# A nanobody against a LytTR family transcriptional regulator

The target is a LytTR family transcriptional regulator from Bacteroidota, possibly just one domain of it.

Target sequence: MEESPNNTLKPIVLKTSVGFIFYDYIEVIMCCADGNNTIVFTTLKESSVKILHRISYIEKKYQNEKFLRCHKSYMINLVYLEKLLVKTHQAQLKGGYTVPLSNDCWRKLRNLTETSI

Starting nanobody, numbered sequentially like the target: QVKLEESGGGLVQAGGSLRLSCAASERTDSIKTMAWFRQAPGAEREFVAVINLSDGSTYYADSVKGRFTISRDNAKVTVYLQMNNLKREDTAVYFCAVSEHGPLRSAPKHYKYWGQGTQVTVSS

This is the structural model for those sequences.
């Protein structure tokens, strides 16, 4: 019997100033627009990394993941969604992140919570 | 490198008010968020409030919600913490912190630059 090597590259591949960085879906908490670039926040020791792509590029490339473009400046991983803040229309994520939600995204997320109950 | 100056601390009776301010020593477009933390003797540093300097969005710790208001002065990189209806539990050293990133973050580890702190003491 032979152990299968676990040599598959992590599925999220993002360009940095020095090369390419690889993430599993679960390692990415959220993204934040930074001019023409994106800051990716992770669960790893290097908790933020500058990516040489616009947030819209990353959104389109990974549209089949559970990432939600919740605001013109923010994209979140729904696995980390912890709270929806009713008064301010904000999402709070595990790890201590709070981001605004566009009106469309607020309605989508609120409707999901109502369906689950 | 950013130097932060807190002011406005002092002694106040319970139910009273104080207004803290925090100014960056240099104007820099790289500062995106500014936050207040506090630390009572023998306790860990606790999140109080944070503001995004670009869009004005805010987030508050549950313990201060409705009593404290964070605000900004965009002409200077300066934030204020209006503290109303102060309680003995609010006694602490209050620290200003800044971040280069836009998300409102409530953990101290996310902040690179810190002020020296200003003492707030609430007497009964």

Every structure here, and the effect of every edit, is inferred by computational prediction rather than measured.

## CDR2 and CDR3

Step 1. Each step edits the template, the best binder so far, which at first is the starting nanobody. Its Asn52, in CDR2, only grazes target Tyr74. Is p.Asn52Val expected to increase affinity for the target?

Result: No; a large decrease is expected. The model cannot place the variant reliably. So faint a contact does not explain this, though asparagine may help shape the loop.

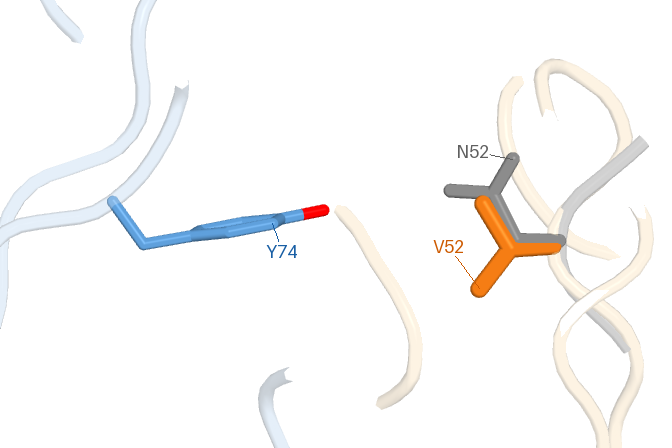
The p.Asn52Val variant is laid onto the template's pose near target Tyr74, with the old side chain gray, the new one orange and target residues blue. These views use one predicted model apiece and draw its polar contacts as dashes; the discussion ignores those that don't recur across predictions.

Step 2. Binder Leu104, in CDR3, rests against target Thr98, and their backbones are hydrogen-bonded. Is the predicted effect of p.Leu104Ile on affinity enhancing, neutral or detrimental?

Result: Strongly detrimental, with no dependable binding arrangement. Isoleucine is as large and greasy as leucine but branches nearer the backbone, so shape probably matters here.

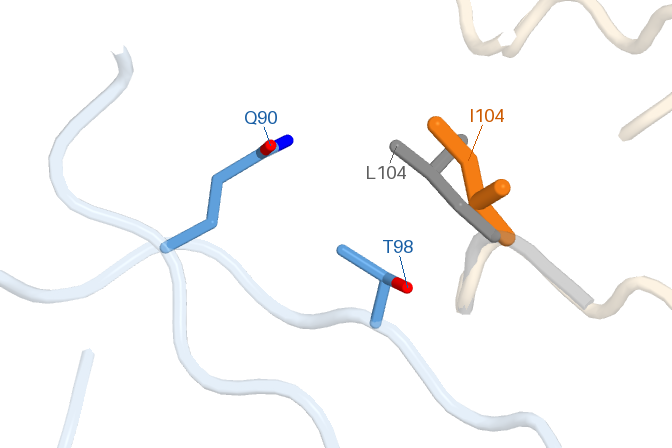
Edit p.Leu104Ile is shown with target Gln90 and Thr98.

Step 3. Binder Tyr59 lies against target Leu85 and Thr98 and hydrogen-bonds to Gln92, while binder Ser106 pairs backbones with target Gly96. Is the p.Tyr59Lys/p.Ser106Thr variant predicted to hold on more tightly?

Result: Seemingly not; its modelled grip loosens greatly, and its placement becomes uncertain. Losing the aromatic ring or adding a branch beside the backbone pairing could each be responsible.

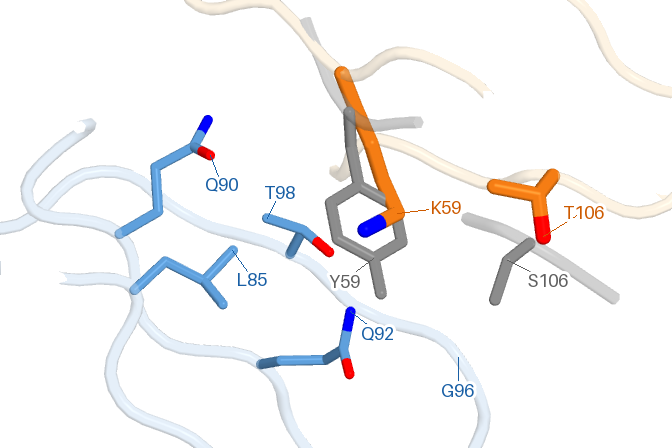
Edits p.Tyr59Lys/p.Ser106Thr are shown with target Leu85, Gln90, Gln92, Gly96 and Thr98.

Step 4. Binder Pro103 nestles among target Met30, Cys32, Phe41 and Tyr74, and Leu104 meets target Thr98. In your view, is p.Pro103Ser/p.Leu104Trp a gain or a loss for predicted binding?

Result: Seemingly a heavy loss, and no convincing complex emerges. Serine offers the largely hydrophobic patch little, and tryptophan may be too bulky, but this step cannot separate the two.

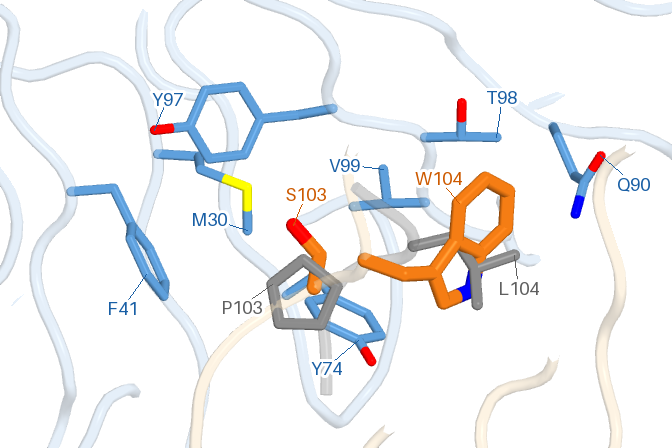
The p.Pro103Ser/p.Leu104Trp variant is laid onto the template's pose near target Met30, Phe41, Tyr74 and Thr98.

## CDR3 positions 101 to 107

Step 5. Binder His101 leans on target Ile39 and Phe41, while Ala107 has no consistent partner. Should p.His101Tyr/p.Ala107Leu be considered a predicted gain-of-binding variant?

Result: Yes, it gains greatly in the model and becomes the template. Tyr101 keeps both contacts and reaches target Ser48. Leu107 settles against target Gly95, and binder His110 now touches target Gly96. Both larger side chains probably bury more surface, but neither can take the credit alone.

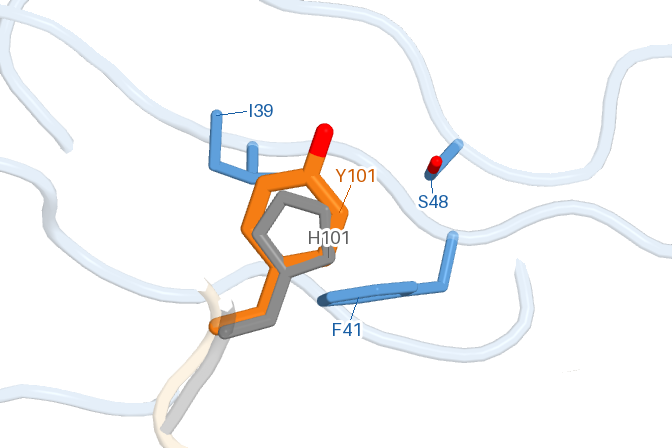
Edit p.His101Tyr is shown with target Ile39, Phe41 and Ser48.

Step 6. Binder Pro103 sits on the patch formed by target Met30, Cys32, Phe41 and Tyr74. Is p.Pro103Val expected to increase affinity?

Result: Yes, an increase is expected, and the edit joins the template. Val103 touches target Met30, Phe41 and Tyr74 but not Cys32, so added contacts do not explain the gain. Valine may stay suitably compact and nonpolar while freeing the backbone from proline's ring.

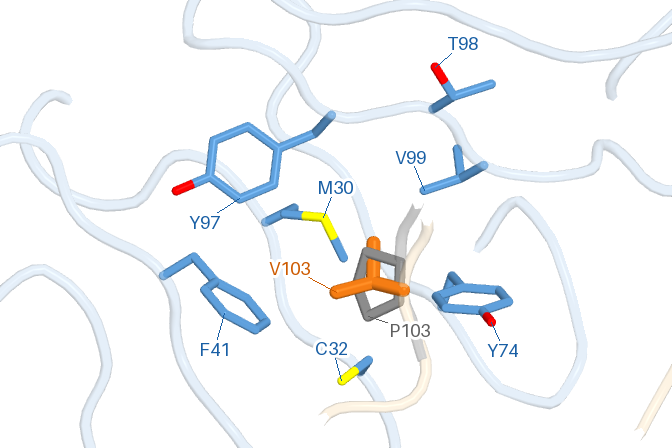
Edit p.Pro103Val is shown with target Met30, Cys32, Phe41 and Tyr74.

Step 7. Binder Thr58 makes a backbone hydrogen bond to target Gln90. Binder Ser106 pairs backbones with target Gly96 and makes a further hydrogen bond to that backbone. How would you classify the predicted effect of p.Thr58Ser/p.Ser106Arg on affinity?

Result: Detrimental, so the template stands. Ser58 keeps its bond. Arg106 keeps the backbone pairing, forms a salt bridge with target Glu82, lies against Gln92 and Gly96, and hydrogen-bonds to Thr98 and the Tyr97 backbone. These richer contacts do not explain the loss. Pinning down a flexible arginine may be costly, or the methyl group of Thr58 may matter.

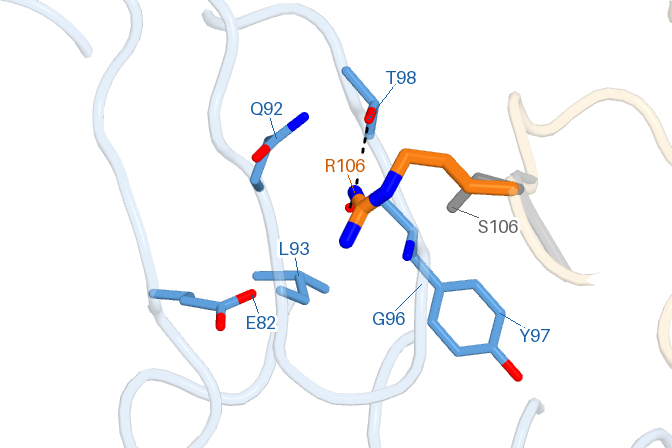
Edit p.Ser106Arg is shown with target Glu82, Gln92, Gly96, Tyr97 and Thr98.

Step 8. Binder Arg105 lies across target Phe41 and Tyr97. Does the p.Arg105Phe variant hold on more tightly in the model?

Result: Seemingly not; its predicted grip stays similar, and Arg105 remains. Phenylalanine covers the same rings, while neighboring residues gain some contacts and lose others. The position seems to need a broad surface more than a positive charge.

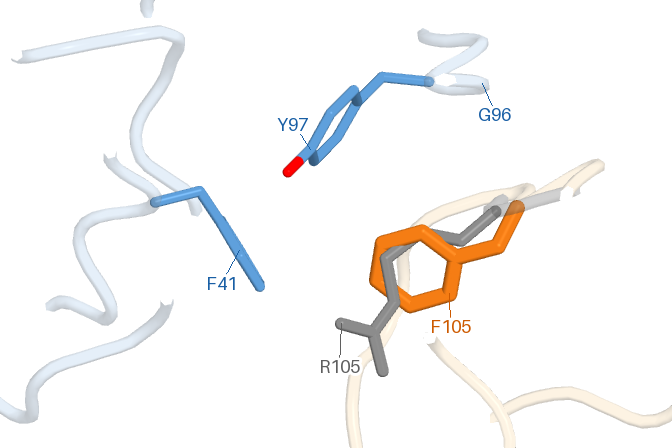
Edit p.Arg105Phe is shown with target Phe41, Gly96 and Tyr97.

## The CDR3 stretch between target Phe41 and Thr98

Step 9. Binder Val103 fits against target Met30, Phe41 and Tyr74. Would you call p.Val103Ser a gain or a loss for predicted binding?

Result: Seemingly a large loss. Ser103 merely brushes those residues and target Cys32. A small polar side chain probably leaves unfilled a hydrophobic patch that valine or proline can cover.

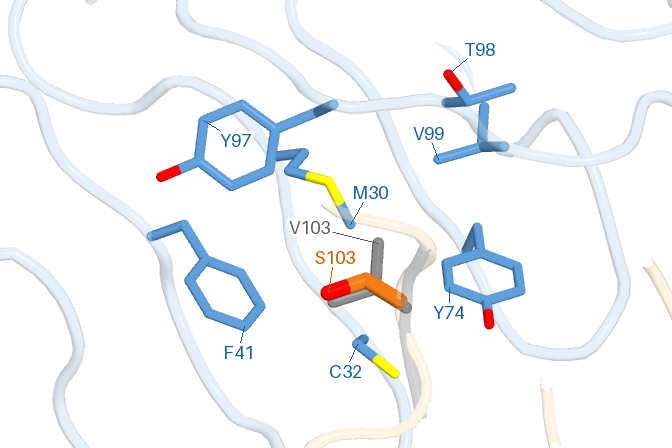
Edit p.Val103Ser is shown with target Met30, Cys32, Phe41 and Tyr74.

Step 10. Binder Val103 occupies that same patch, and Leu104 adjoins target Thr98. Should p.Val103Glu/p.Leu104Phe count as a predicted gain-of-binding variant?

Result: No, it loses much of its predicted binding, and the model finds no trustworthy placement. Burying a negative charge among nonpolar groups is usually costly, but the new ring at 104 could also be responsible.

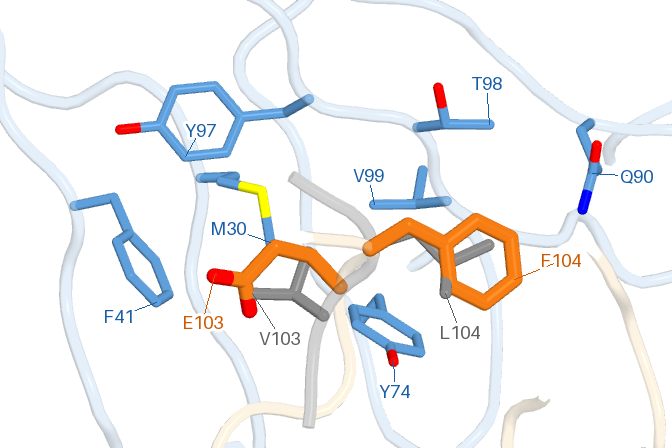
Edits p.Val103Glu/p.Leu104Phe are shown with target Met30, Phe41, Tyr74 and Thr98.

Step 11. In the template, binder Tyr101 contacts target Ile39, Phe41 and Ser48, with a hydrogen bond to the last. Val103 meets target Met30, Phe41 and Tyr74. Is p.Tyr101His/p.Val103Pro expected to increase affinity?

Result: No; a decrease is expected. His101 falls short of target Ser48, Pro103 regains target Cys32, and binder Arg105 leaves target Phe41. With both starting residues restored, Leu107 alone evidently cannot match the template. The result agrees with step 6 but does not isolate position 101.

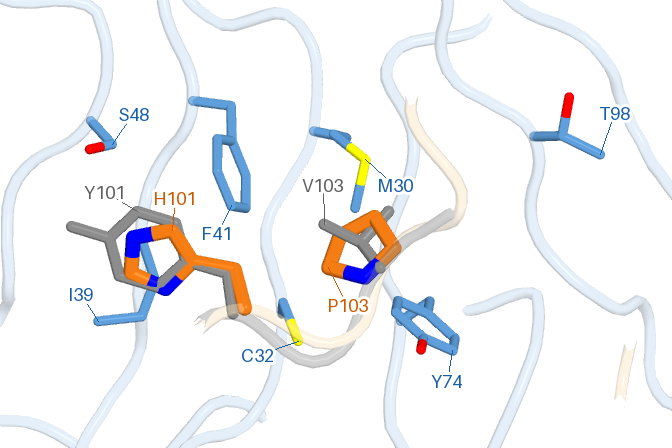
Edits p.Tyr101His/p.Val103Pro are shown with target Met30, Cys32, Ile39, Phe41, Ser48 and Tyr74.

Step 12. Binder Leu104 engages target Thr98 through both backbone and side chain. Is p.Leu104Ser predicted to be enhancing, neutral or detrimental for affinity?

Result: Detrimental, though less so than isoleucine was in the starting design. The backbone bond survives, but the side-chain contact goes, and a new hydrogen bond from binder Asn52 to target Tyr74 does not compensate. Leucine's side chain apparently contributes in its own right.

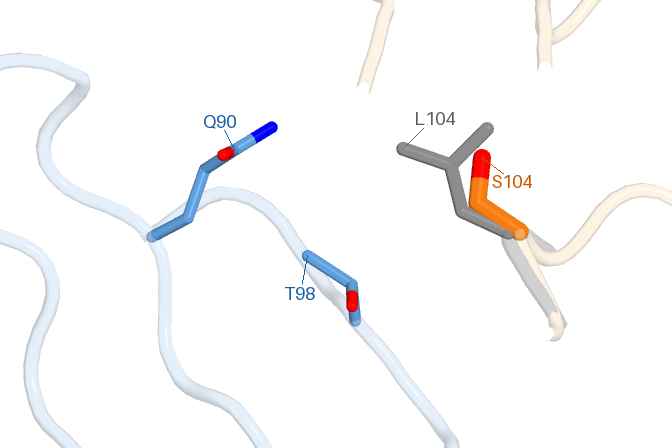
Edit p.Leu104Ser is shown with target Gln90 and Thr98.

Step 13. Binder Tyr101 spans target Ile39, Phe41 and Ser48, and Val103 touches target Met30, Phe41 and Tyr74. Is the p.Tyr101Leu/p.Val103Ile variant predicted to hold on more tightly?

Result: Seemingly not; its modelled grip loosens sharply. Ile103 keeps valine's partners, but Leu101 retains only target Phe41. The salt bridge from binder Lys32 to target Asp34 disappears, and another forms from binder Asp62 to target Lys83. Losing the ring at 101 is a plausible cause, although isoleucine could also crowd its site.

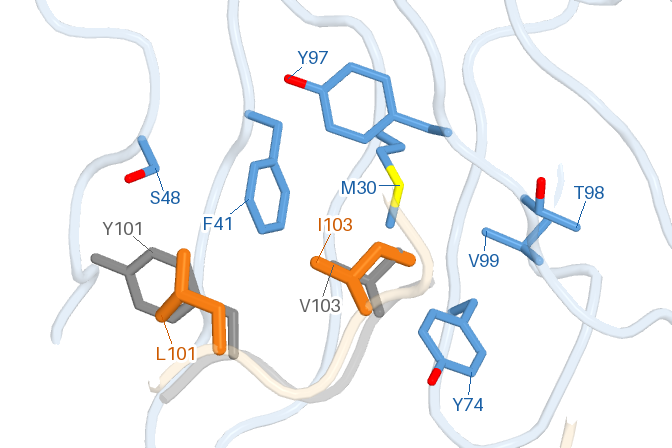
Edits p.Tyr101Leu/p.Val103Ile are shown with target Met30, Phe41, Ser48 and Tyr74.

Step 14. Binder Gly102 hydrogen-bonds through its backbone to target Tyr74. Is p.Gly102Thr, in your view, a gain or a loss for predicted binding?

Result: Seemingly neither; it is a wash, and Gly102 stays. Thr102 also hydrogen-bonds to target Tyr74, and binder Val103 picks up target Tyr97, while the Lys32 salt bridge to target Asp34 is lost. There appears to be room for a small side chain here, and that bridge may be dispensable.

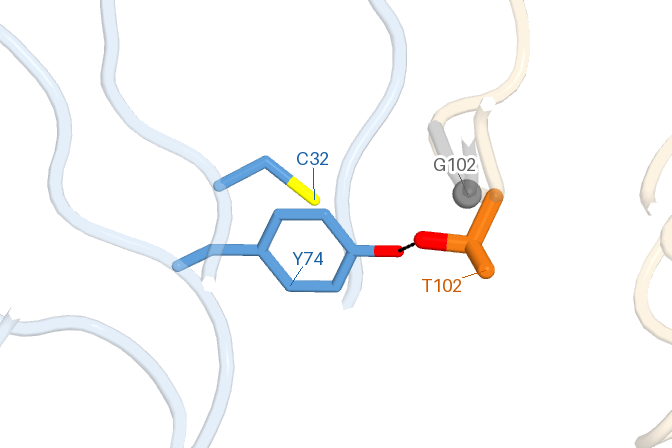
Edit p.Gly102Thr is shown with target Cys32 and Tyr74.

Step 15. Binder Tyr101 lays its ring against target Ile39, Phe41 and Ser48 and hydrogen-bonds to that serine. Should p.Tyr101Phe be considered a predicted gain-of-binding variant?

Result: No, predicted binding is about the same, and Tyr101 is kept. Phe101 touches the same residues without the hydrogen bond, suggesting that the ring matters more than the hydroxyl.

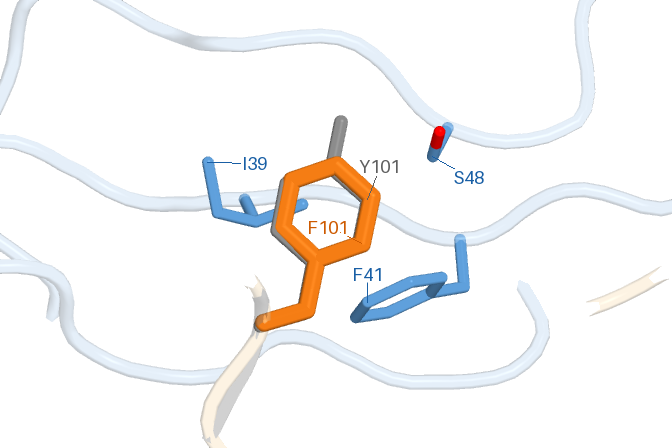
Edit p.Tyr101Phe is shown with target Ile39, Phe41 and Ser48.

Step 16. Binder Leu104 still rests on target Thr98 and pairs with its backbone. Is p.Leu104Phe expected to increase affinity?

Result: No; a large decrease is expected. Phe104 keeps both interactions, so the contacts do not account for it. Together with isoleucine and serine, it suggests a site that needs leucine's particular size and shape. This edit alone could explain the loss in step 10.

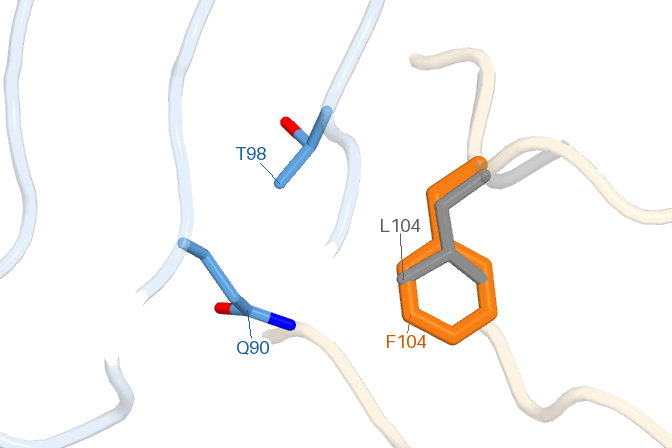
Edit p.Leu104Phe is shown with target Gln90 and Thr98.

## The whole interface

The best design is the template from step 6, carrying p.His101Tyr/p.Pro103Val/p.Ala107Leu. It is predicted to bind far better than the starting nanobody, and its interface is modelled with confidence.

Final sequence: QVKLEESGGGLVQAGGSLRLSCAASERTDSIKTMAWFRQAPGAEREFVAVINLSDGSTYYADSVKGRFTISRDNAKVTVYLQMNNLKREDTAVYFCAVSEYGVLRSLPKHYKYWGQGTQVTVSS

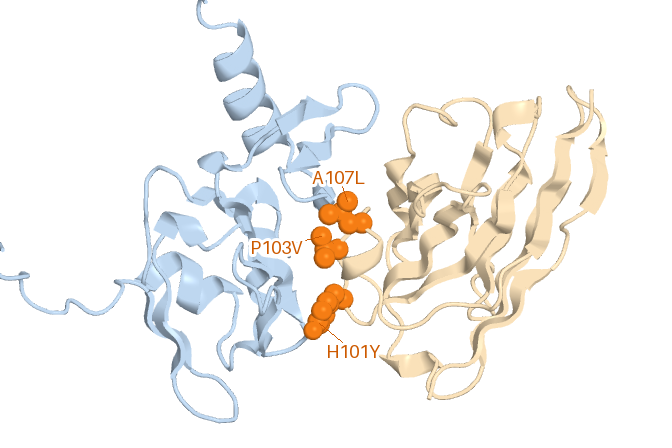
The final complex shows the target in pale blue and the binder in pale orange, with the side chains changed by p.His101Tyr/p.Pro103Val/p.Ala107Leu as orange spheres.

The predictions favor a CDR3 that covers the target's hydrophobic strand surface while pairing backbones with target Thr98 and Gly96 through binder positions 104 and 106. They favor tyrosine or phenylalanine at 101, over target Ile39 and Phe41, and compact, nonpolar valine at 103, against target Met30, Phe41 and Tyr74. At 104, leucine beats every replacement tried.

Binder position 102 accepts glycine or threonine, and 105 accepts arginine or phenylalanine. Leu107, against target Gly95, is worth keeping, although its benefit is never isolated. The same caution applies to Ser106, and to Thr58 and Tyr59 in CDR2, which engage target Gln90, Leu85, Gln92 and Thr98.

The predictions argue against serine, and probably charge, at binder position 103; against isoleucine, serine or a bulky ring at 104; and against valine in place of Asn52. They also give no reason to chase extra salt bridges, since the variants that add one are both predicted to bind less well.